Mutating a nanobody against an actinomycete N-acetyltransferase

Target, an N-acetyltransferase from Actinomycetes: MIADVSEVTLRPVDDGNRAAVVALDVTPAQQNYVAGVADSIDDALRYPEAMPWYRAIYAGDDPVGFVMISDNIPPGDQTLLGPYFLWRLLVDARHQGRGHGRAALNLVLNYLRTRPGCTELLTSVVPGEISSPLGFYLHLGFQDTGRYFDGERVLRLPLNG

Starting nanobody (both chains are numbered sequentially): EVQLVESGGGLVQPGGSLRLSCAASGVTYLNSLLGWFRQAPGKGREFVATHLGTMTARRTNYADSVKGRFTISRDNAGNSVYLQMNSLRAEDTAVYYCLFGILTPYDTEDKYKYWGQGTQVTVSS

All structures and outcomes here come from computed predictions of the interface, not from measurements.

1. In the binder's CDR3, T104 grazes target Q78, T79 and F149, while Y106 rests on target L81 and R147 and hydrogen-bonds to the G82 backbone. What does T104->D/Y106->H do?

Result: It is expected to hurt badly, and the start remains the working design. No reliable pose emerges, so neither mutation can be singled out.

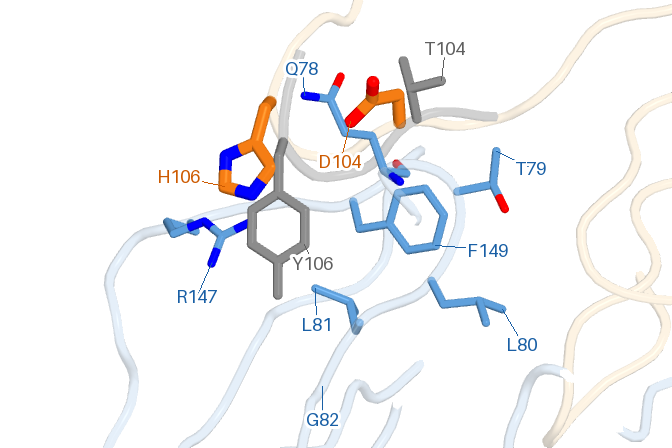
T104->D/Y106->H laid onto the earlier pose near target Q78, T79, L81 and F149, with old side chains gray, new ones orange and target residues blue. Throughout, dashed lines are the polar contacts of just the one model drawn; only those that persist from model to model count as bonds in the text.

2. Binder Y29, in CDR1, leans on target T79, and binder T104 has only its light contacts. How does Y29->W/T104->A fare?

Result: It underperforms greatly in silico and is dropped. The model cannot place this variant with confidence, leaving no contacts to explain the loss.

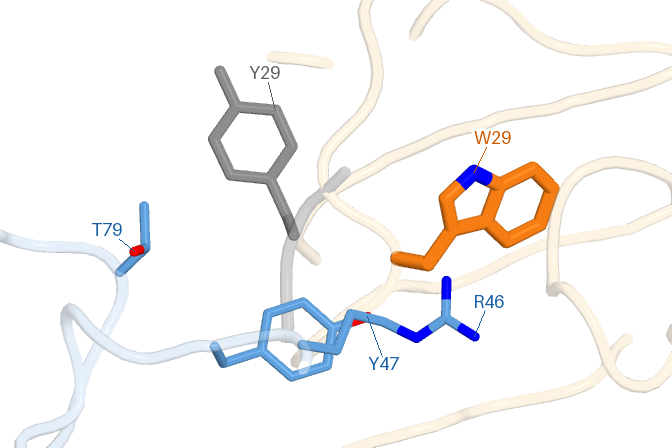
Y29->W laid onto the earlier pose, beside target R46, Y47 and T79.

3. In the binder's CDR2, G53 makes no lasting contact and A57 brushes target V126 and E152. What follows from G53->K/A57->S?

Result: Computed binding goes up, and this becomes the working design. Binder K53 forms a salt bridge with target D43 and both hydrogen-bonds to and lies against target Y47. Binder S57 hydrogen-bonds to target E152. Each mutation offers a partner to an acidic side chain, which probably explains the gain.

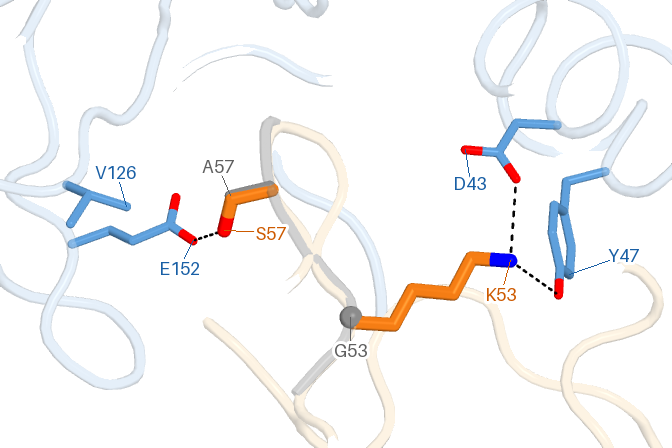
G53->K/A57->S with target D43, Y47, V126 and E152.

4. Binder I102 skims target T79. Binder P105 nestles against target T79, L80, L81 and F149, with a backbone hydrogen bond to R147. What is predicted for I102->T/P105->Q in CDR3?

Result: The pair is predicted to be harmful and is not kept. Neither new residue holds a steady contact, and binder N31 and M55 lose target F149 and L81, respectively. Polar side chains seem ill suited to this largely hydrophobic patch.

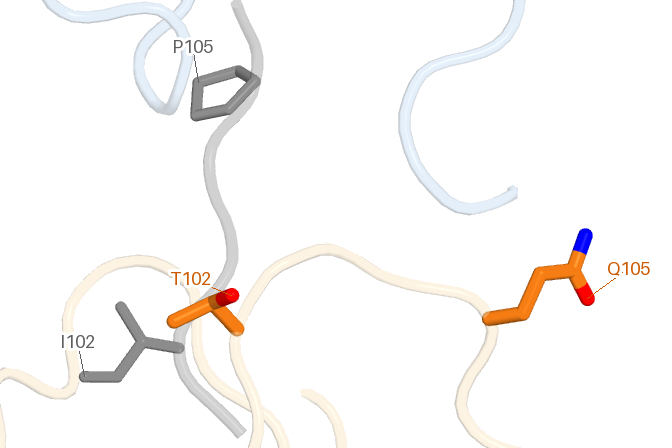
I102->T/P105->Q, with the old binder laid onto the new pose.

5. Binder L30, in CDR1, sits among target Y47, L80 and W87. Binder R59, in CDR2, touches target V126, hydrogen-bonds to the D150 backbone and forms a salt bridge with E152. What happens with L30->K/R59->I?

Result: Computed binding goes down, so the working design stands. The pose shifts: binder K30 gains a hydrogen bond to target T79 but loses W87, and binder I59 meets target N32 and V126. Giving up both an aromatic contact and a salt bridge is the likely cost.

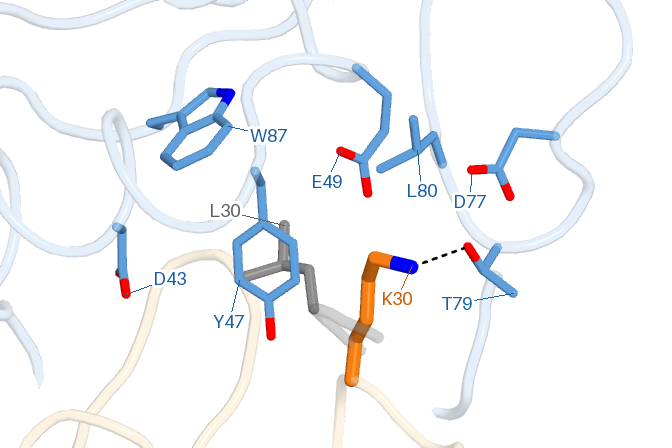
L30->K with target Y47, T79, L80 and W87.

6. Binder L30 contacts target Y47, L80 and W87, while binder L103, in CDR3, lies against target F149 and D150. How does L30->W/L103->R compare?

Result: It is expected to hurt severely and is set aside. Binder W30 keeps the leucine's partners, and binder R103 forms a salt bridge with target D150. However, binder positions 103 and 31 both lose target F149, suggesting that the charge pair cannot make up for uncovering that ring.

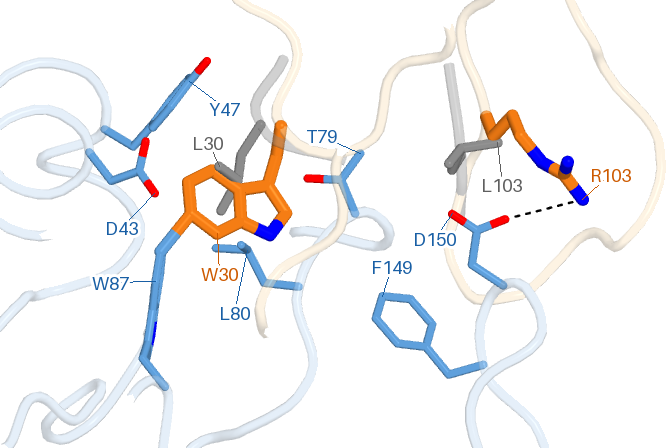
L30->W/L103->R with target Y47, L80, W87, F149 and D150.

7. Binder T28, in CDR1, touches target Y47. Binder R58, in CDR2, forms salt bridges with the target's helical D39 and D43, though it lies near the positive R88. What does T28->D/R58->M bring?

Result: Computed binding falls steeply, and the variant is discarded. It has no dependable pose. Methionine cannot form those salt bridges and aspartate adds negative charge near an acidic surface, so either could be responsible.

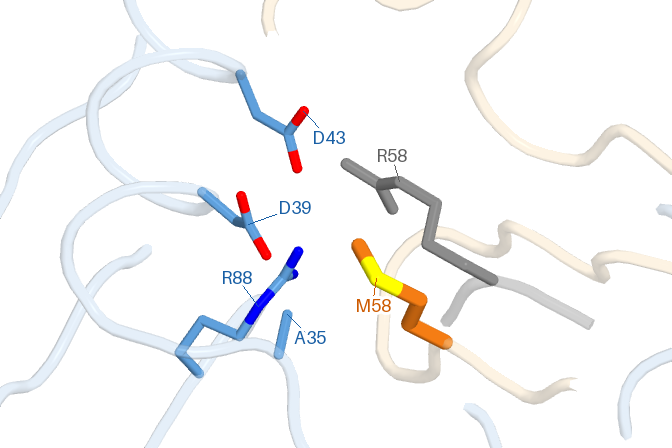
R58->M with target A35, D39, D43 and R88.

8. Binder K53 engages target D43 and Y47, and binder L103 covers target F149 and D150. What is the effect of K53->A/L103->N?

Result: The pair is predicted to be very harmful and is rejected. Binder A53 has no stable contact, and binder N103 only grazes target D150. Both losses may matter, since alanine lacks lysine's reach and asparagine lacks leucine's nonpolar surface.

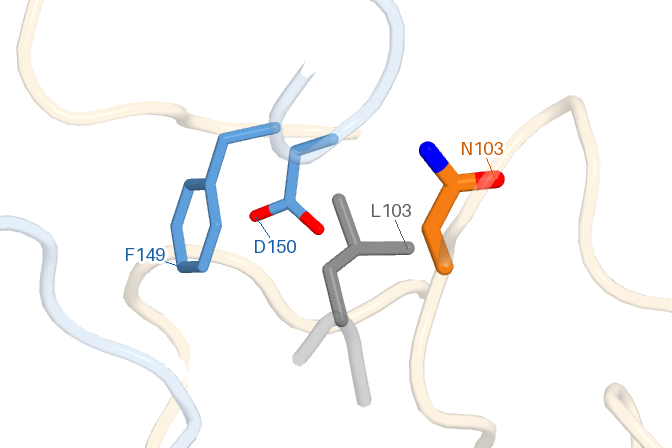
L103->N with target F149 and D150.

9. Binder T56, in CDR2, rests on the target's strand residues F85 and W87 and hydrogen-bonds to S124 and E152. Binder P105 adjoins target T79, L80, L81 and F149. How does T56->V/P105->I fare?

Result: It outperforms in silico and becomes the working design. Binder V56 gives up the hydrogen bonds but fits against target F85 and S124. Binder I105 contacts target Q78, L81 and F149 and makes a backbone-to-backbone hydrogen bond with Q78, plausibly helped by the amide hydrogen that proline lacks. Binder K111 gains a salt bridge to target D150, while binder K53 loses its hydrogen bond to target Y47. The credit cannot be divided between the mutations.

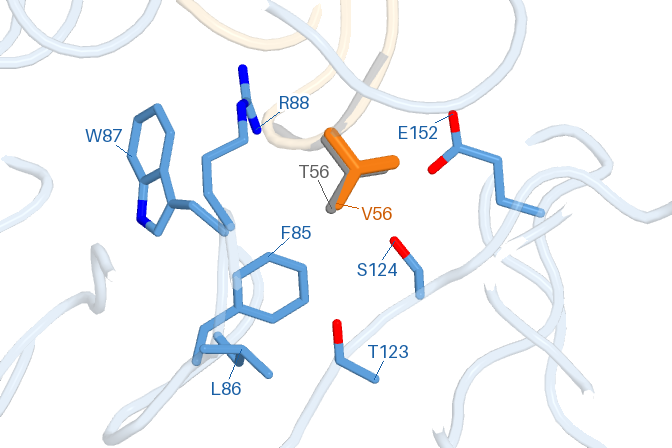
T56->V with target F85, W87, S124 and E152.

10. Binder L30 lies against target Y47, L80 and W87, and binder L103 against target F149 and D150. What comes of L30->F/L103->G?

Result: Computed binding drops sharply, and neither mutation is kept. Binder F30 misses target L80, and binder G103 hardly reaches target D150. Binder N31 loses target T79 and F149, while binder R59 trades its salt bridge with target E152 for one with E129. Changing the leucines appears to unsettle the surrounding interface.

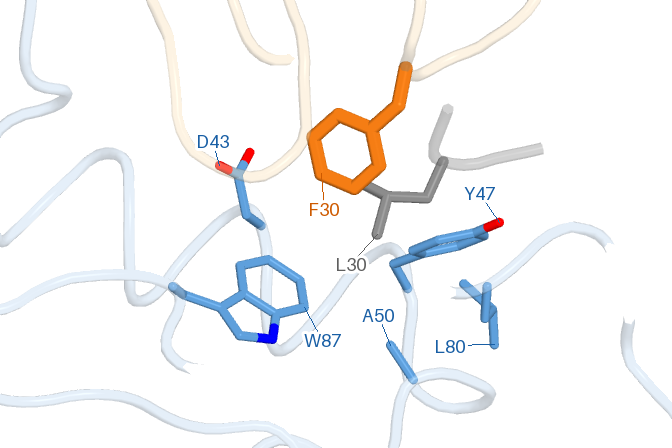
L30->F with target Y47, L80 and W87.

11. Binder L52, in CDR2, touches target D150, and binder T104 brushes target Q78, T79 and F149. What does L52->Y/T104->W do?

Result: It underperforms by a wide margin in silico and is dropped. Binder Y52 hydrogen-bonds to target E152 and the D150 backbone, and binder W104 lies along target Q78 and T79. Yet binder L30, N31 and M55 lose target L80, F149 and L81, respectively, so the added bulk may pry apart existing hydrophobic contacts.

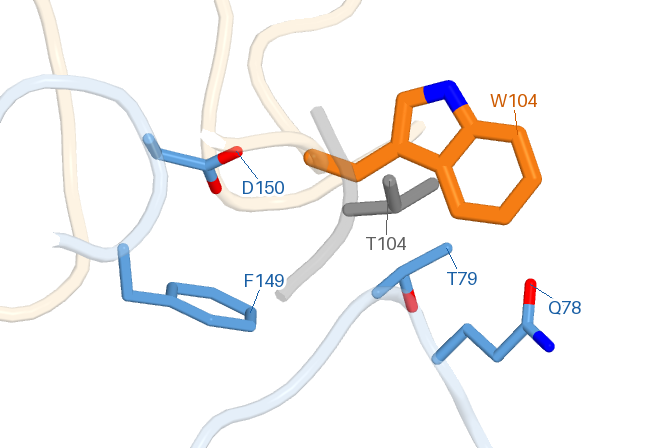
T104->W with target Q78, T79, F149 and D150.

12. Binder K53 forms a salt bridge with target D43. Binder I105 meets target Q78, L81 and F149 and bonds to the Q78 backbone. What is predicted for K53->R/I105->V?

Result: The pair is predicted to be harmless but no gain, so the working design is unchanged. Binder V105 keeps the isoleucine's contacts, and binder R53 exchanges target D43 for a hydrogen bond and contact with Y47. Both positions apparently tolerate a close chemical relative.

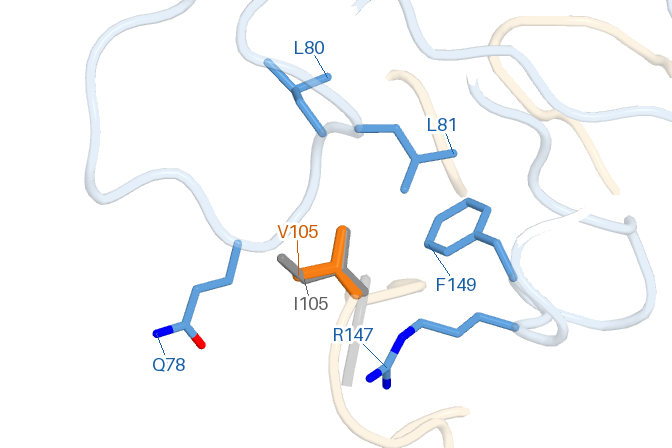
I105->V with target Q78, L81 and F149.

13. Binder T28 now only skims target Y47, and binder L52 rests against target D150. How does T28->S/L52->T compare?

Result: It is expected to help, and it becomes the working design. Binder S28 brushes target Y47 and E49, and binder T52 only just reaches target D150. The gains lie elsewhere: binder R59 adds a salt bridge to target D150, and binder T104 settles against target Q78. Smaller side chains may let their neighbours seat better.

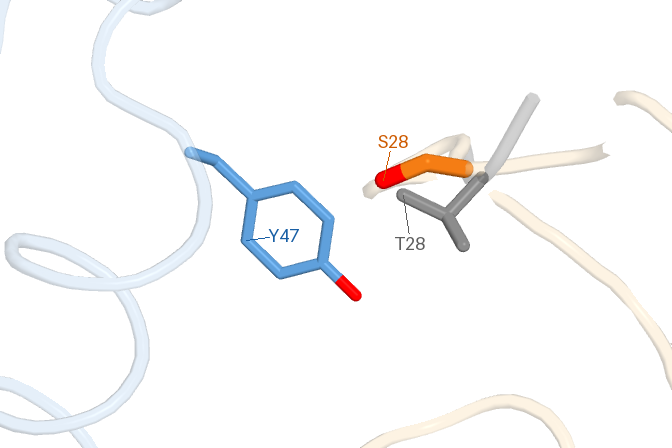
T28->S with target Y47.

14. Binder N31, in CDR1, hydrogen-bonds to the backbone of target T79 and touches F149. Binder V56 fits against target F85 and S124. What happens with N31->D/V56->I?

Result: The pair is predicted to be strongly harmful and is discarded. No trustworthy pose is found. Aspartate lacks asparagine's side-chain hydrogen-bond donor, and isoleucine may crowd the valine's site, but neither explanation is tested alone.

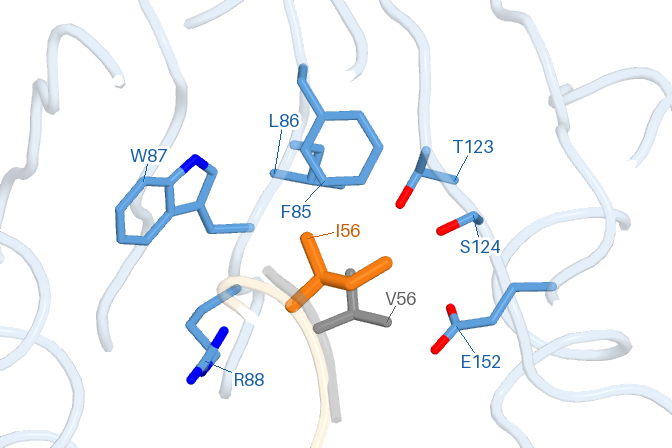
V56->I with target F85, W87, S124 and E152.

15. In the binder's CDR2, T54 and S57 both hydrogen-bond to target E152, and T54 also lies against it. What follows from T54->S/S57->P?

Result: Computed binding goes far down, and the working design stays. The variant's placement is uncertain. Proline removes a hydroxyl and constrains the backbone, which could distort the loop, though losing the threonine's methyl group may also count.

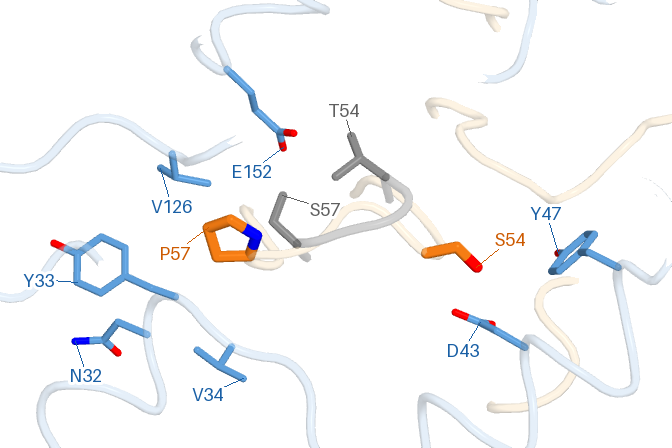
T54->S/S57->P laid onto the earlier pose, near target Y47, V126 and E152.

16. Binder L103 contacts target F149 and D150, and its neighbour T104 contacts target Q78. How does L103->F/T104->N fare?

Result: It is expected to hurt considerably and is not carried forward. Binder F103 keeps the leucine's partners, and binder N104 hydrogen-bonds to target Q78. These contacts do not explain the decline.

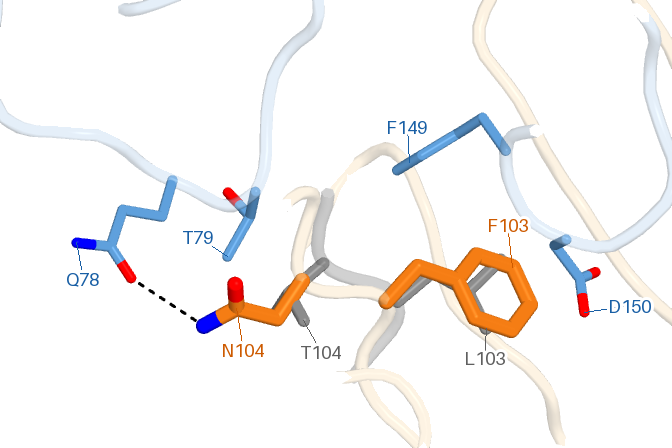
L103->F/T104->N with target Q78, T79, F149 and D150.

17. Binder L30 sits among target Y47, L80 and W87, while binder N31 bonds to the target's T79 backbone and touches F149. What does L30->F/N31->I bring?

Result: In silico it underperforms heavily, and it is rejected. Binder F30 again misses target L80. Binder I31 touches target T79 and F149 but cannot make the hydrogen bond, and binder I102 loses target T79. A looser hold on this target loop is a plausible cause.

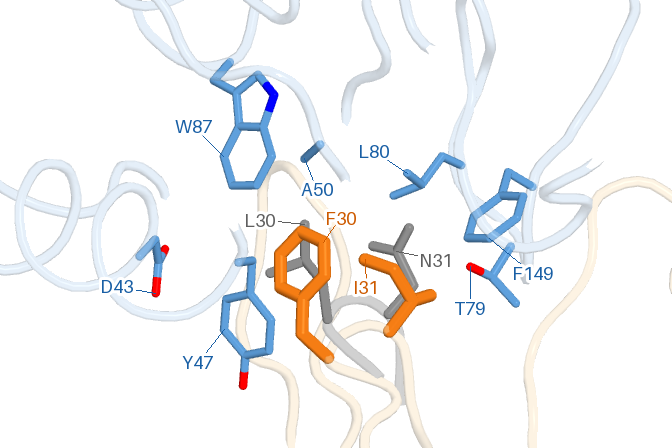
L30->F/N31->I with target Y47, T79, L80, W87 and F149.

18. Binder N31 and L103 both touch target F149, with N31 also bonded to the target's T79 backbone and L103 against target D150. What is the effect of N31->L/L103->Y?

Result: Computed binding goes down markedly, and the working design is retained. Binder L31 contacts target T79 and L80 without the hydrogen bond, and binder Y103 keeps only target D150. Both leave target F149, which probably contributes to the loss.

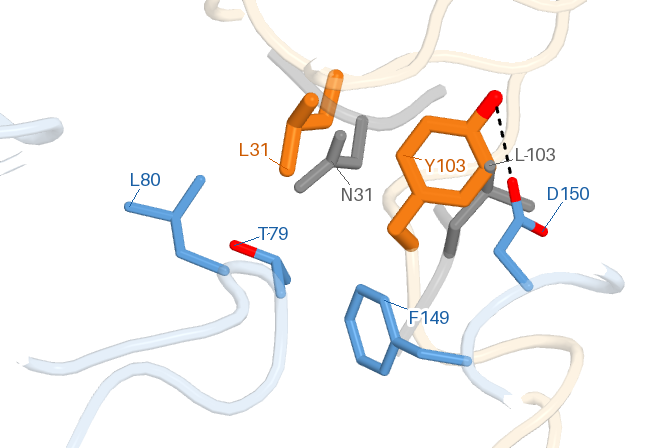
N31->L/L103->Y with target T79, L80, F149 and D150.

The best design is that of trial 13, carrying T28->S/L52->T/G53->K/T56->V/A57->S/P105->I. It far outperforms the start in silico, and its interface is predicted with confidence.

Final sequence: EVQLVESGGGLVQPGGSLRLSCAASGVSYLNSLLGWFRQAPGKGREFVATHTKTMVSRRTNYADSVKGRFTISRDNAGNSVYLQMNSLRAEDTAVYYCLFGILTIYDTEDKYKYWGQGTQVTVSS

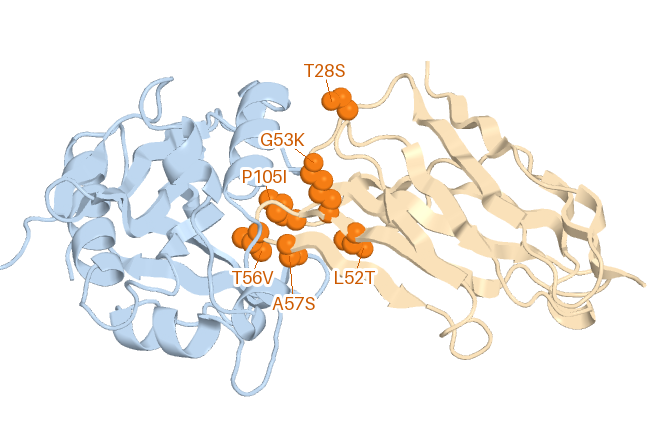
The whole final complex, with the target pale blue, the binder pale orange and side chains that differ from the start as orange spheres.

What does this target want? Every trial pairs mutations, so preferences at single positions are inferences. On its hydrophobic surface, the predictions favor moderately sized nonpolar binder residues: L30 against target Y47, L80 and W87; M55 against target L81, F85 and W87; V56 against target F85; L103 against target F149; and isoleucine or valine at 105 against target L81 and F149. The target's Q78 and T79 backbone takes hydrogen bonds from binder I105 and N31, respectively.

At the acidic sites, the predictions favor positive charges and hydroxyls. Binder R58 pairs with target D39 and D43, lysine or arginine at 53 reaches target D43 or Y47, binder R59 bridges target D150 and E152, and binder T54 and S57 hydrogen-bond to target E152. Small polar residues suit binder positions 28 and 52.

The predictions disfavor every tested variant that replaces binder L30, N31, L103 or T104, adds an aromatic ring or introduces aspartate. Above all, they argue against buying a new polar contact at the expense of the existing fit around target L80, L81 and F149.